Holo-[acyl-carrier-protein] synthase is the enzyme that attaches a phosphopantetheine arm to acyl carrier protein. The site considered here is mostly helical, combining hydrophobic side chains, several arginines and a glutamate with a glycine-rich loop.

Target sequence: MILGIGTDLIEIARIARSVERYGESFLHRVYTEEEIAYCQRKKKNAAESFAARFAAKEAGAKALGTGISRGVALTEFAVTREPSGRPVLQFHGRAAEIAKAMGIARVSLSLTHTKEMAMAVVIVEGE

The binder is a nanobody, with this starting sequence: QVQLQESGGGLVQAGGSLRLSCTTSGFIGIDALLSWFRQAPGEEREFVGAIIPFLDITDYADSVKGRFTISRDNAKNTFYLQMNSLKTEDTAVYYCAASESFGAYAAGEMDYWGQGTQVTVSS

In silico complex, binder last:
């Protein structure tokens, strides 16, 4: 049973502008250390990888209904990879507690992009 | 159906302090910008300050910098404007506002507005 769905669309250049405007700490407030390391290894494609993960985190938050007032940070929505290279979304901390309380058993993530935009879709399901 | 509601306005003497509260309801995203504006009679709404919670950044208009502080209670649907060293020029209706898109402080970029609360600073 679908318990929630979230989508997000973000301009890829926004990540670079946000680092420029708000400093390097922008990355550390949004991304896990593992995510930062992965995205930076993409070199010229780093901005695309960061933007896709930002969209995934926002889509995940929307799927849980965890807005600004639920005490949840963007780092609690972590994008990791299966051995096949397929991206997956994991919940940590307060987000994980909320997901457990909702009865979420499965999380599905899909990412796509153009040259300018990145998009994510998150579906959360119970048994 | 995001709703914002200010409280805490009133009459205060110059040099005094006052704390405004903005209570939010409905869904506001984690990347939102929360702000305070004010409007004196016959004037346009003036930016007072903003907080971008996920970045832990606050920013203020030059006219209030050092005197006003914005804070938020992460466990509650409330953010605050602490106003110290008040001047008669601070007399206005104060509005809280929110934008789903952080980074712009213009009144036209705000998606949601409160109804306003009067602050009157007497000499």
């Amino acid at each position: 049973m679908i318990l929630g769905i979230g989508t997000d669309l973000i301009e890829i250049a926004r990540i670079a502008r946000s680092v420029e405007r708000y400093g390097e700490s922008f990355l550390h407030r949004v991304y896990t250390e593992e995510e930062i390391a992965y995205c930076q290894r993409k070199k010229k494609n780093a901005a695309e990888s960061f933007a896709a993960r930002f969209a995934a985190k926002e889509a995940g938050a929307k799927a849980l209904g965890t807005g600004i007032s639920r005490g949840v940070a963007l780092t609690e929505f972590a994008v990791t990879r299966e051995p096949s290279g397929r991206p997956v979304l994991q919940f940590h901390g307060r987000a994980a507690e909320i997901a457990k309380a909702m009865g979420i058993a499965r999380v599905s993530l899909s990412l796509t992009h153009t040259k300018e935009m990145a998009m994510a879709v998150v579906i959360v399901e119970g048994e | 159906q995001v709703q914002l509601q200010e409280s805490g306005g009133g009459l205060v003497q110059a040099g005094g302090s006052l704390r405004l509260s903005c209570t939010t309801s409905g869904f506001i995203g984690i990347d939102a910008l929360l702000s305070w504006f004010r409007q004196a009679p016959g004037e346009e709404r003036e930016f007072v300050g903003a907080i971008i919670p996920f970045l832990d950044i606050t920013d203020y208009a030059d006219s209030v910098k050092g005197r006003f502080t914005i804070s938020r209670d992460n466990a509650k649907n409330t953010f605050y404007l602490q106003m110290n060293s008040l001047k008669t020029e601070d007399t206005a209706v104060y509005y809280c506002a929110a934008s789903e898109s952080f980074g712009a402080y213009a009144a036209g970029e705000m998606d949601y507005w409160g109804q306003g609360t009067q602050v009157t600073v007497s000499s």

Residues are numbered sequentially along each chain, without an antibody numbering scheme. At the start, the binder's CDR1 lies along the target loop from G65 to S69, CDR2 meets target Y22, F26 and R29, and CDR3 reaches target R14 and R21. All structures and binding effects described here are computed, and none is measured. Each candidate is compared with its parent sequence, the best design up to that point.

## Candidate 1: F54M

The CDR2 mutation F54M ranks worse than the parent sequence. The binder's phenylalanine sits among target F26, V30, F54 and L74, whereas methionine keeps only L74. Elsewhere, binder Y105 gains a contact with target R21, but P53 and N77 lose theirs with the target loop. A flexible chain probably fills this hydrophobic pocket less well than a flat ring.

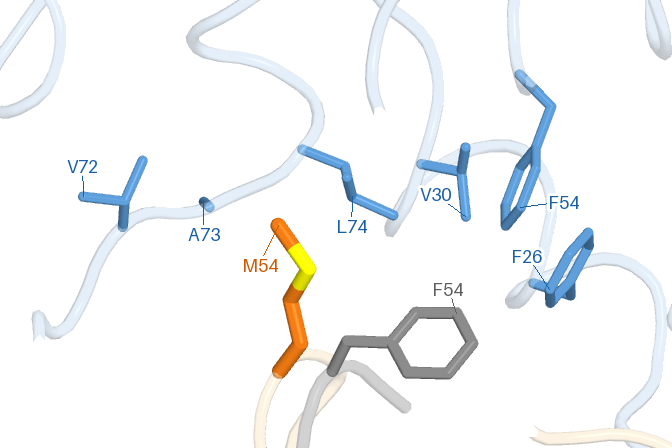
F54M beside target F26, V30, F54 and L74, with the old side chain in gray, the new one in orange and target residues in blue. Dashes in these pictures mark polar contacts in a single prediction; the text goes by what most predictions agree on, which may be fewer bonds.

## Candidate 2: L55D

L55D, also in CDR2, comes out far behind in the prediction. The parent's leucine rests against target Y22 and F26, and its backbone hydrogen-bonds to target R29. The variant cannot be placed reliably, so its contacts are unknown. Burying a carboxylate against aromatic rings is plausibly costly, even with an arginine nearby.

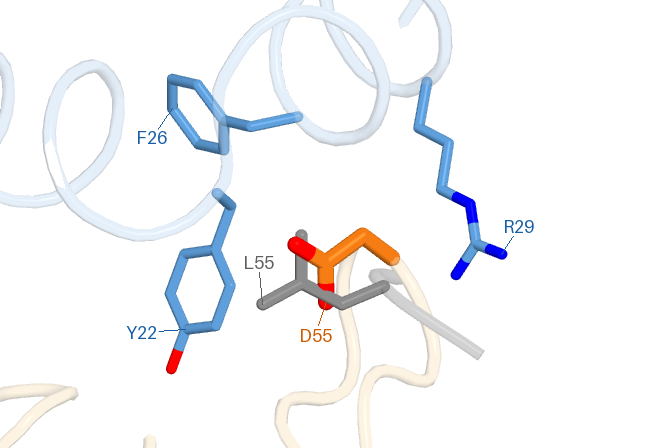
L55D with target Y22, F26 and R29.

## Candidate 3: F54Y+F102M

F54Y+F102M, spanning CDR2 and CDR3, is predicted to impair binding severely. In the parent, binder F54 occupies the hydrophobic pocket while F102 lies against target R14 and F54. The mutations add a hydroxyl to one ring and remove the other, and no dependable model of the complex results. Either change could be responsible.

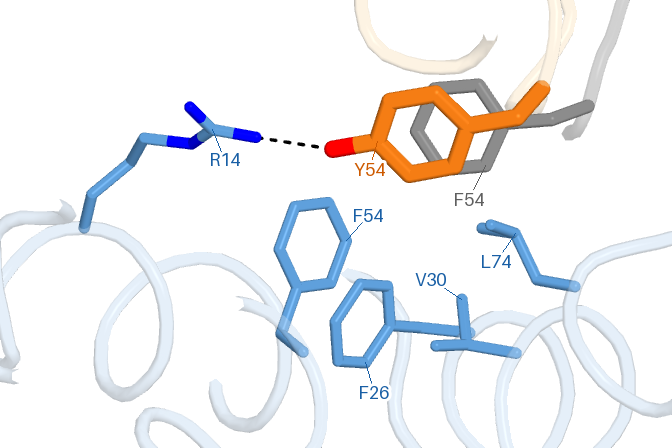
F54Y with target R14, F26, V30, F54 and L74.

## Candidate 4: G103P

With G103P in CDR3, predicted affinity is essentially unchanged, and the mutation is not kept. Glycine's backbone hydrogen bond to target R21 gives way to glancing contacts with target R14, S18 and Y22, while binder I30 gains contact with target I68. These small gains and losses may cancel.

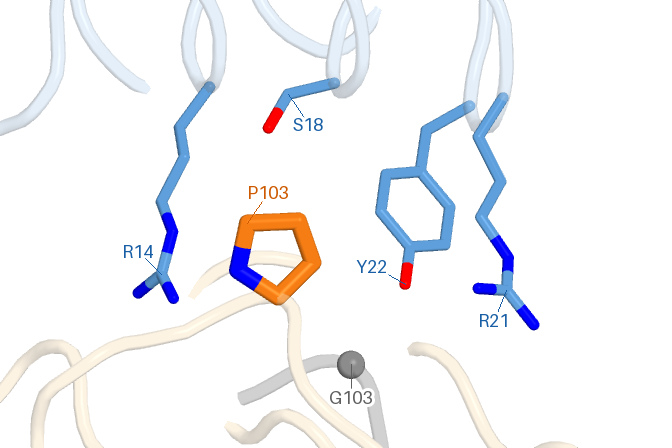
G103P near target R14, S18, R21 and Y22.

## Candidate 5: I28N

Predicted affinity falls sharply with I28N in CDR1. The binder's isoleucine holds target I68 through both a backbone-to-backbone hydrogen bond and nonpolar contact. The variant's placement is uncertain. Asparagine could in principle make the same backbone bond, which suggests that the hydrophobic side chain helps keep the two loops aligned.

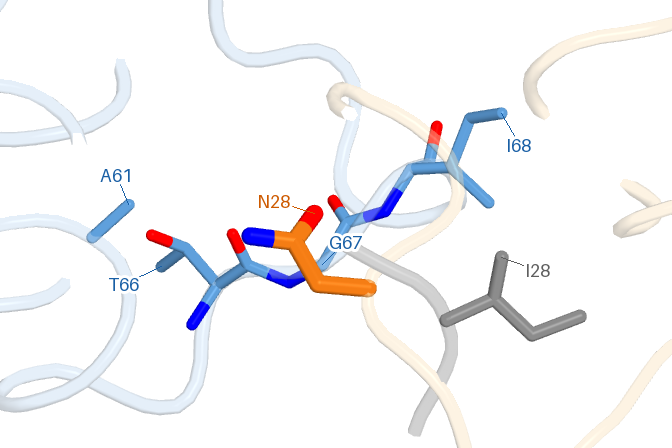
I28N laid onto the parent's pose, with target A61, T66, G67 and I68.

## Candidate 6: G29S

G29S in CDR1 comes out ahead in the prediction and becomes the parent sequence. Glycine only grazes target G67 and I68, and serine is similarly marginal against target E58 and I68. Binder framework residue R72 also loses its hydrogen bond to the backbone of target I68. The contacts do not explain the gain, though replacing glycine may steady the loop.

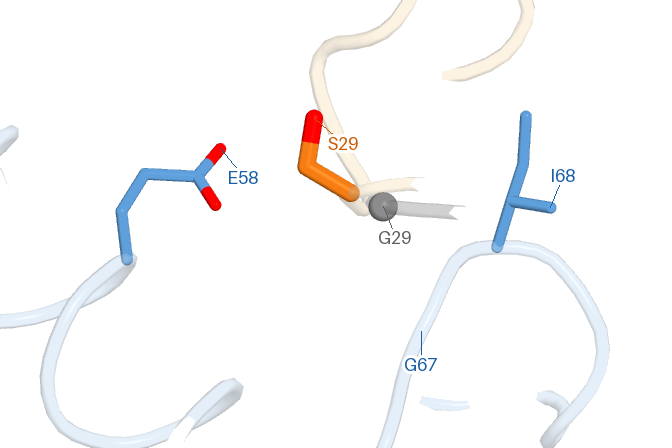
G29S beside target E58, G67 and I68.

## Candidate 7: S29L+I57W

S29L+I57W, in CDR1 and CDR2, ranks far worse. In the parent, S29 lies at the edge of contact with target E58 and I68, and I57 leans on target Y22. Both replacements are bulkier, so crowding is possible, but the variant has no trustworthy bound arrangement and the two effects cannot be separated.

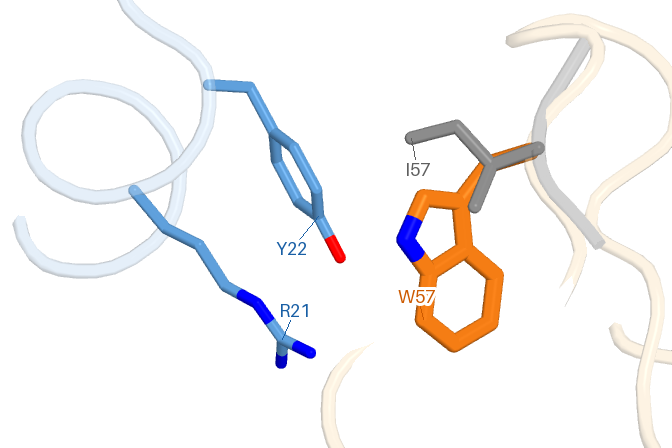
I57W laid onto the parent's pose, with target R21 and Y22.

## Candidate 8: G103L+Y105R

The CDR3 pair G103L+Y105R is predicted to improve binding, and both mutations are carried forward. G103 has no steady partner in this parent, whereas leucine reaches target R17, R21 and Y22. At binder position 105, a tyrosine that brushes target R21 becomes an arginine that hydrogen-bonds to target Y22, although it brings a like charge close to R21.

Binder I52 also meets target Y22, L55 settles against target R29, and R72 regains its hydrogen bond, while I30 and D31 lose contacts with target A61 and E58, respectively. Fuller enclosure of target Y22 may outweigh these costs, but neither mutation can be credited alone.

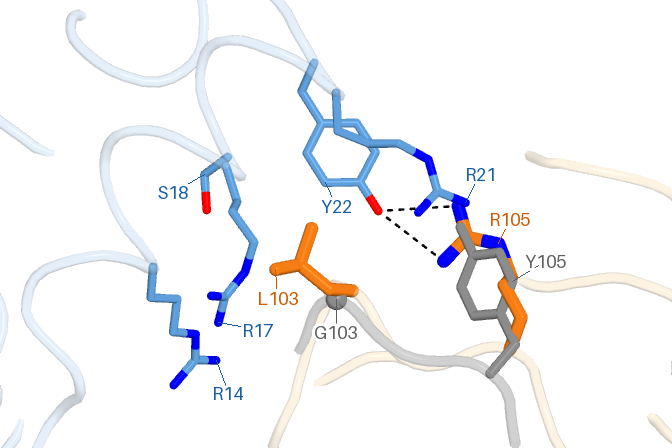
G103L+Y105R with target R14, R17, S18, R21 and Y22.

## Candidate 9: L55M

L55M in CDR2 ranks about level with the parent sequence, so leucine stays. Both side chains lie against target Y22, F26 and R29. Methionine is nonpolar and close to leucine in volume, which probably lets it do the same job.

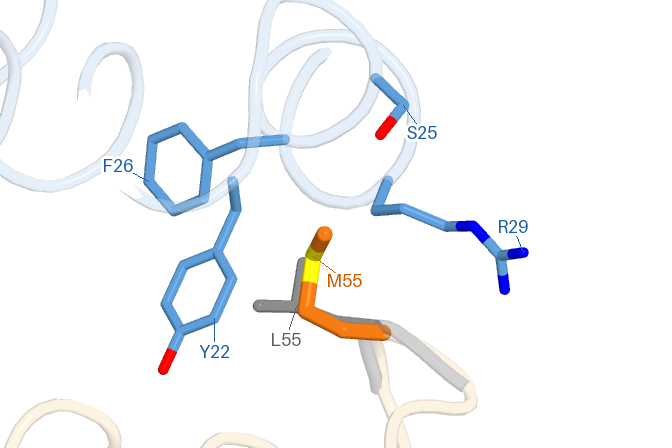
L55M beside target Y22, S25, F26 and R29.

## Candidate 10: D31S

Predicted affinity rises with D31S in CDR1, and the mutation joins the parent sequence. Aspartate forms a salt bridge with target R14 and touches target F54, but it also sits near the negative charge of target E58. Serine gives up those contacts and hydrogen-bonds to E58, as binder S29 now does too. Exchanging repulsion for hydrogen bonds appears to be worth more than the salt bridge.

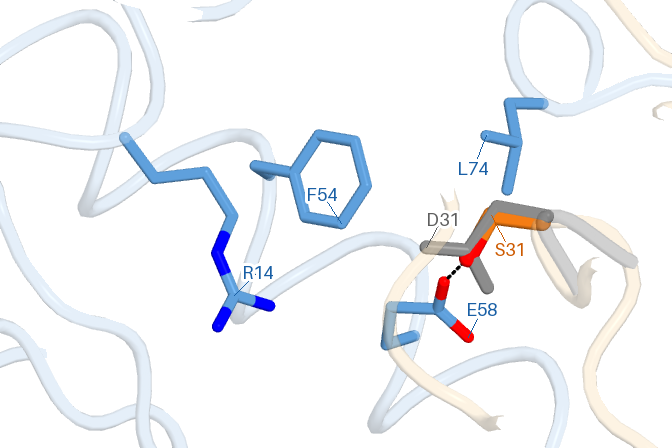
D31S with target R14, F54, E58 and L74.

## Candidate 11: L55N

The CDR2 mutation L55N ranks far worse. Leucine covers target Y22, F26 and R29, while the asparagine variant cannot be positioned with confidence. Because asparagine is neutral, charge alone is unlikely to explain the earlier aspartate result. This patch seems to disfavor short polar side chains.

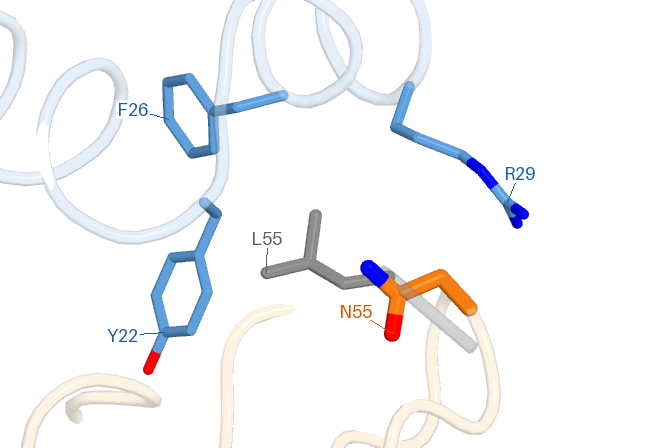
L55N laid onto the parent's pose, with target Y22, F26 and R29.

## Candidate 12: F54Y+L103W

F54Y+L103W, in CDR2 and CDR3, comes out far behind in the prediction. Tyrosine loses phenylalanine's contacts with target F26, V30 and L74, instead touching target A73 and hydrogen-bonding to the backbone of V72. Tryptophan keeps leucine's contacts with target R21 and Y22 and adds R17 and S18, but neighboring binder F102 loses its hold on Y22.

Both candidates containing F54Y fare badly, consistent with a pocket that rejects a hydroxyl, although neither tests that mutation alone.

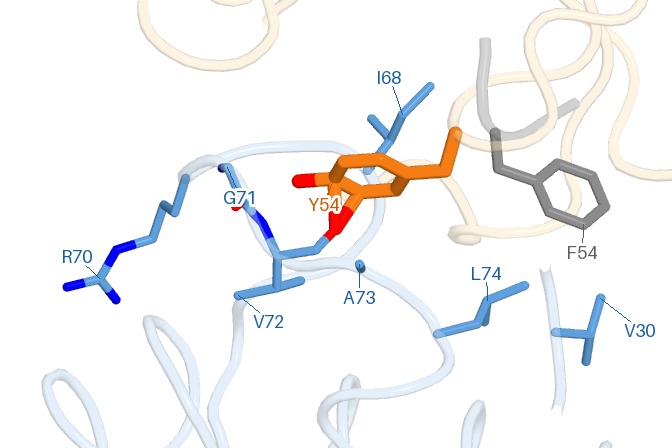
F54Y with target V30, I68, V72, A73 and L74.

## Candidate 13: I28T

I28T in CDR1 is predicted to impair binding. The backbone hydrogen bond moves from target I68 to G67, and threonine lies against target K62 and G65 instead of I68. Binder F27 loses those same two partners and target A61. Although binder I30 and S31 gain backbone hydrogen bonds to target E58, the loop seems to have slipped, again suggesting that isoleucine sets its alignment.

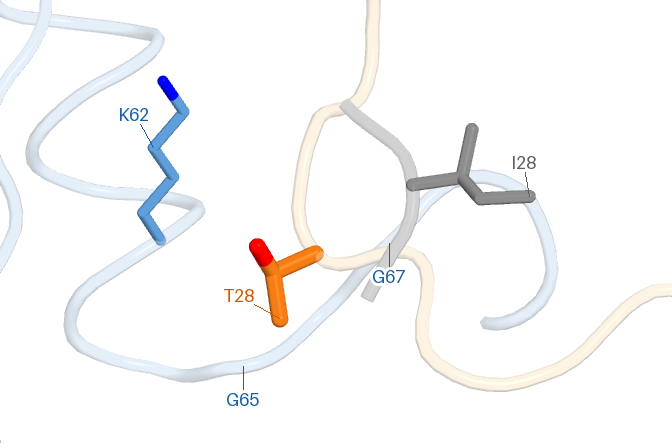
I28T with target K62, G65 and G67, the parent binder laid onto the new pose.

## Candidate 14: L55A

Predicted affinity falls with L55A in CDR2. Alanine still touches target F26 but no longer reaches Y22 or R29, and contacts elsewhere shift in both directions. The loss is milder than with aspartate or asparagine, perhaps because a methyl group underfills the patch without burying polar atoms.

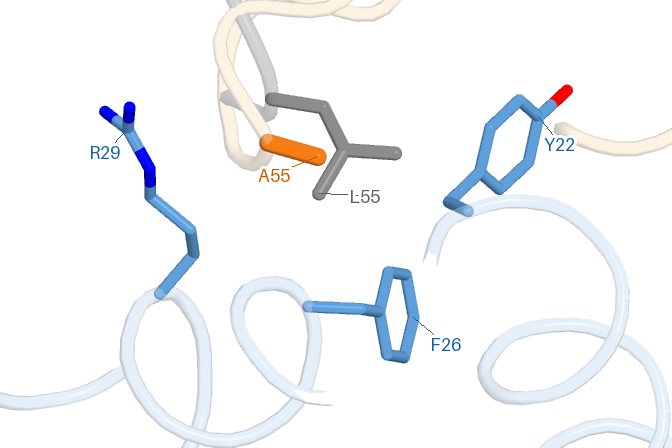
L55A beside target Y22, F26 and R29.

## Candidate 15: L55W

L55W, at the same position, ranks far worse. Tryptophan retains target Y22, F26 and R29 and adds S25. However, binder F102 loses its backbone hydrogen bond to target Y22, F27 loses target A61, and I30 trades target G67 for A61. The large ring may win its local contact by disturbing the fit of the other loops.

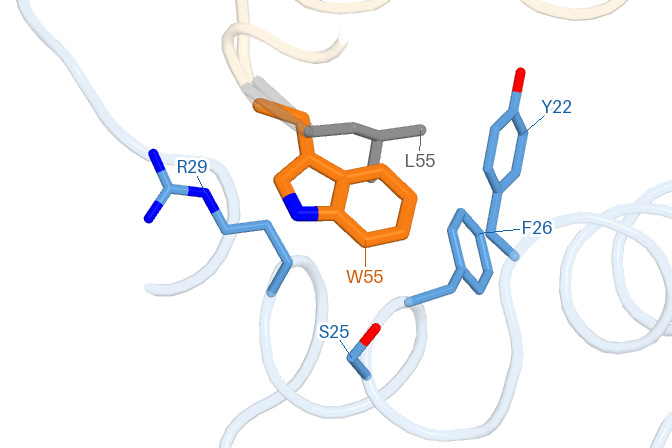
L55W with target Y22, S25, F26 and R29.

## Candidate 16: S29P+A32D

The CDR1 pair S29P+A32D comes out behind in the prediction. Proline replaces serine's hydrogen bond to target E58 with a contact to target K62, while binder position 32 only skims target I68 before and after. Binder I30 and S31 gain backbone bonds to E58, but F102 loses target Y22. Proline's rigidity, the missing hydroxyl or the added charge could each contribute.

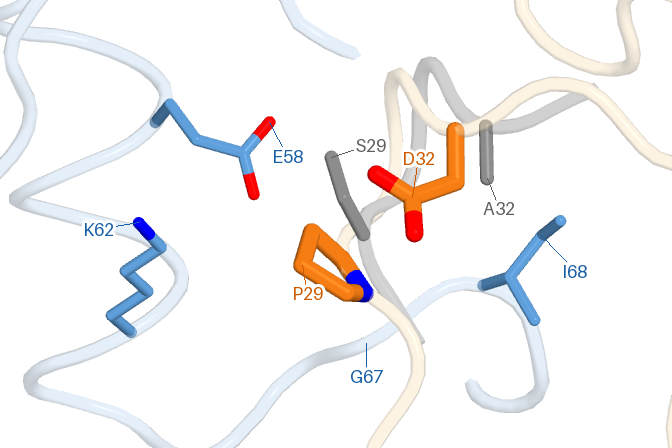
S29P+A32D near target E58, K62, G67 and I68.

## The resulting design

The best design carries G29S+D31S+G103L+Y105R. It ranks far better than the start, and its interface is predicted with confidence.

Final sequence: QVQLQESGGGLVQAGGSLRLSCTTSGFISISALLSWFRQAPGEEREFVGAIIPFLDITDYADSVKGRFTISRDNAKNTFYLQMNSLKTEDTAVYYCAASESFLARAAGEMDYWGQGTQVTVSS

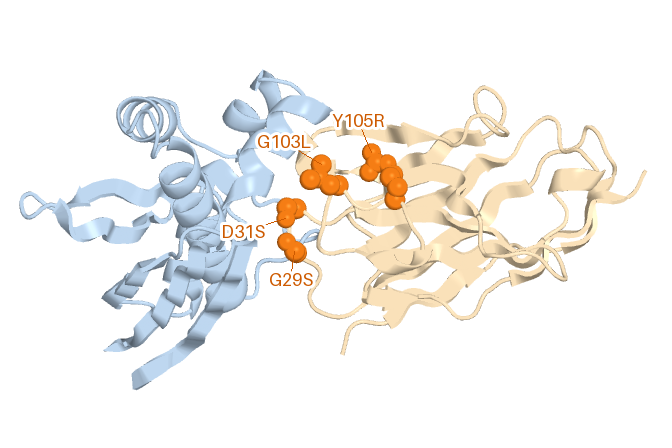
The whole final complex, with the target in pale blue, the binder in pale orange and side chains that differ from the start as orange spheres.

## What the target favors

The predictions favor a hydrophobic interface with closely matched side-chain sizes. In CDR1, F27, I28 and I30 follow the target's glycine-rich loop, with isoleucine preferred over the polar replacements tried at 28. Small hydroxyl-bearing residues at binder positions 29 and 31 suit target E58. In CDR2, position 54 favors phenylalanine, and 55 a medium nonpolar chain such as leucine or methionine. In CDR3, F102 and the jointly introduced L103 and R105 gather around target Y22.

The predictions argue against a negative charge beside target E58, and against polar, very small or very large residues at binder position 55. Tyrosine at binder position 54 is also suspect, though that evidence comes only from paired mutations.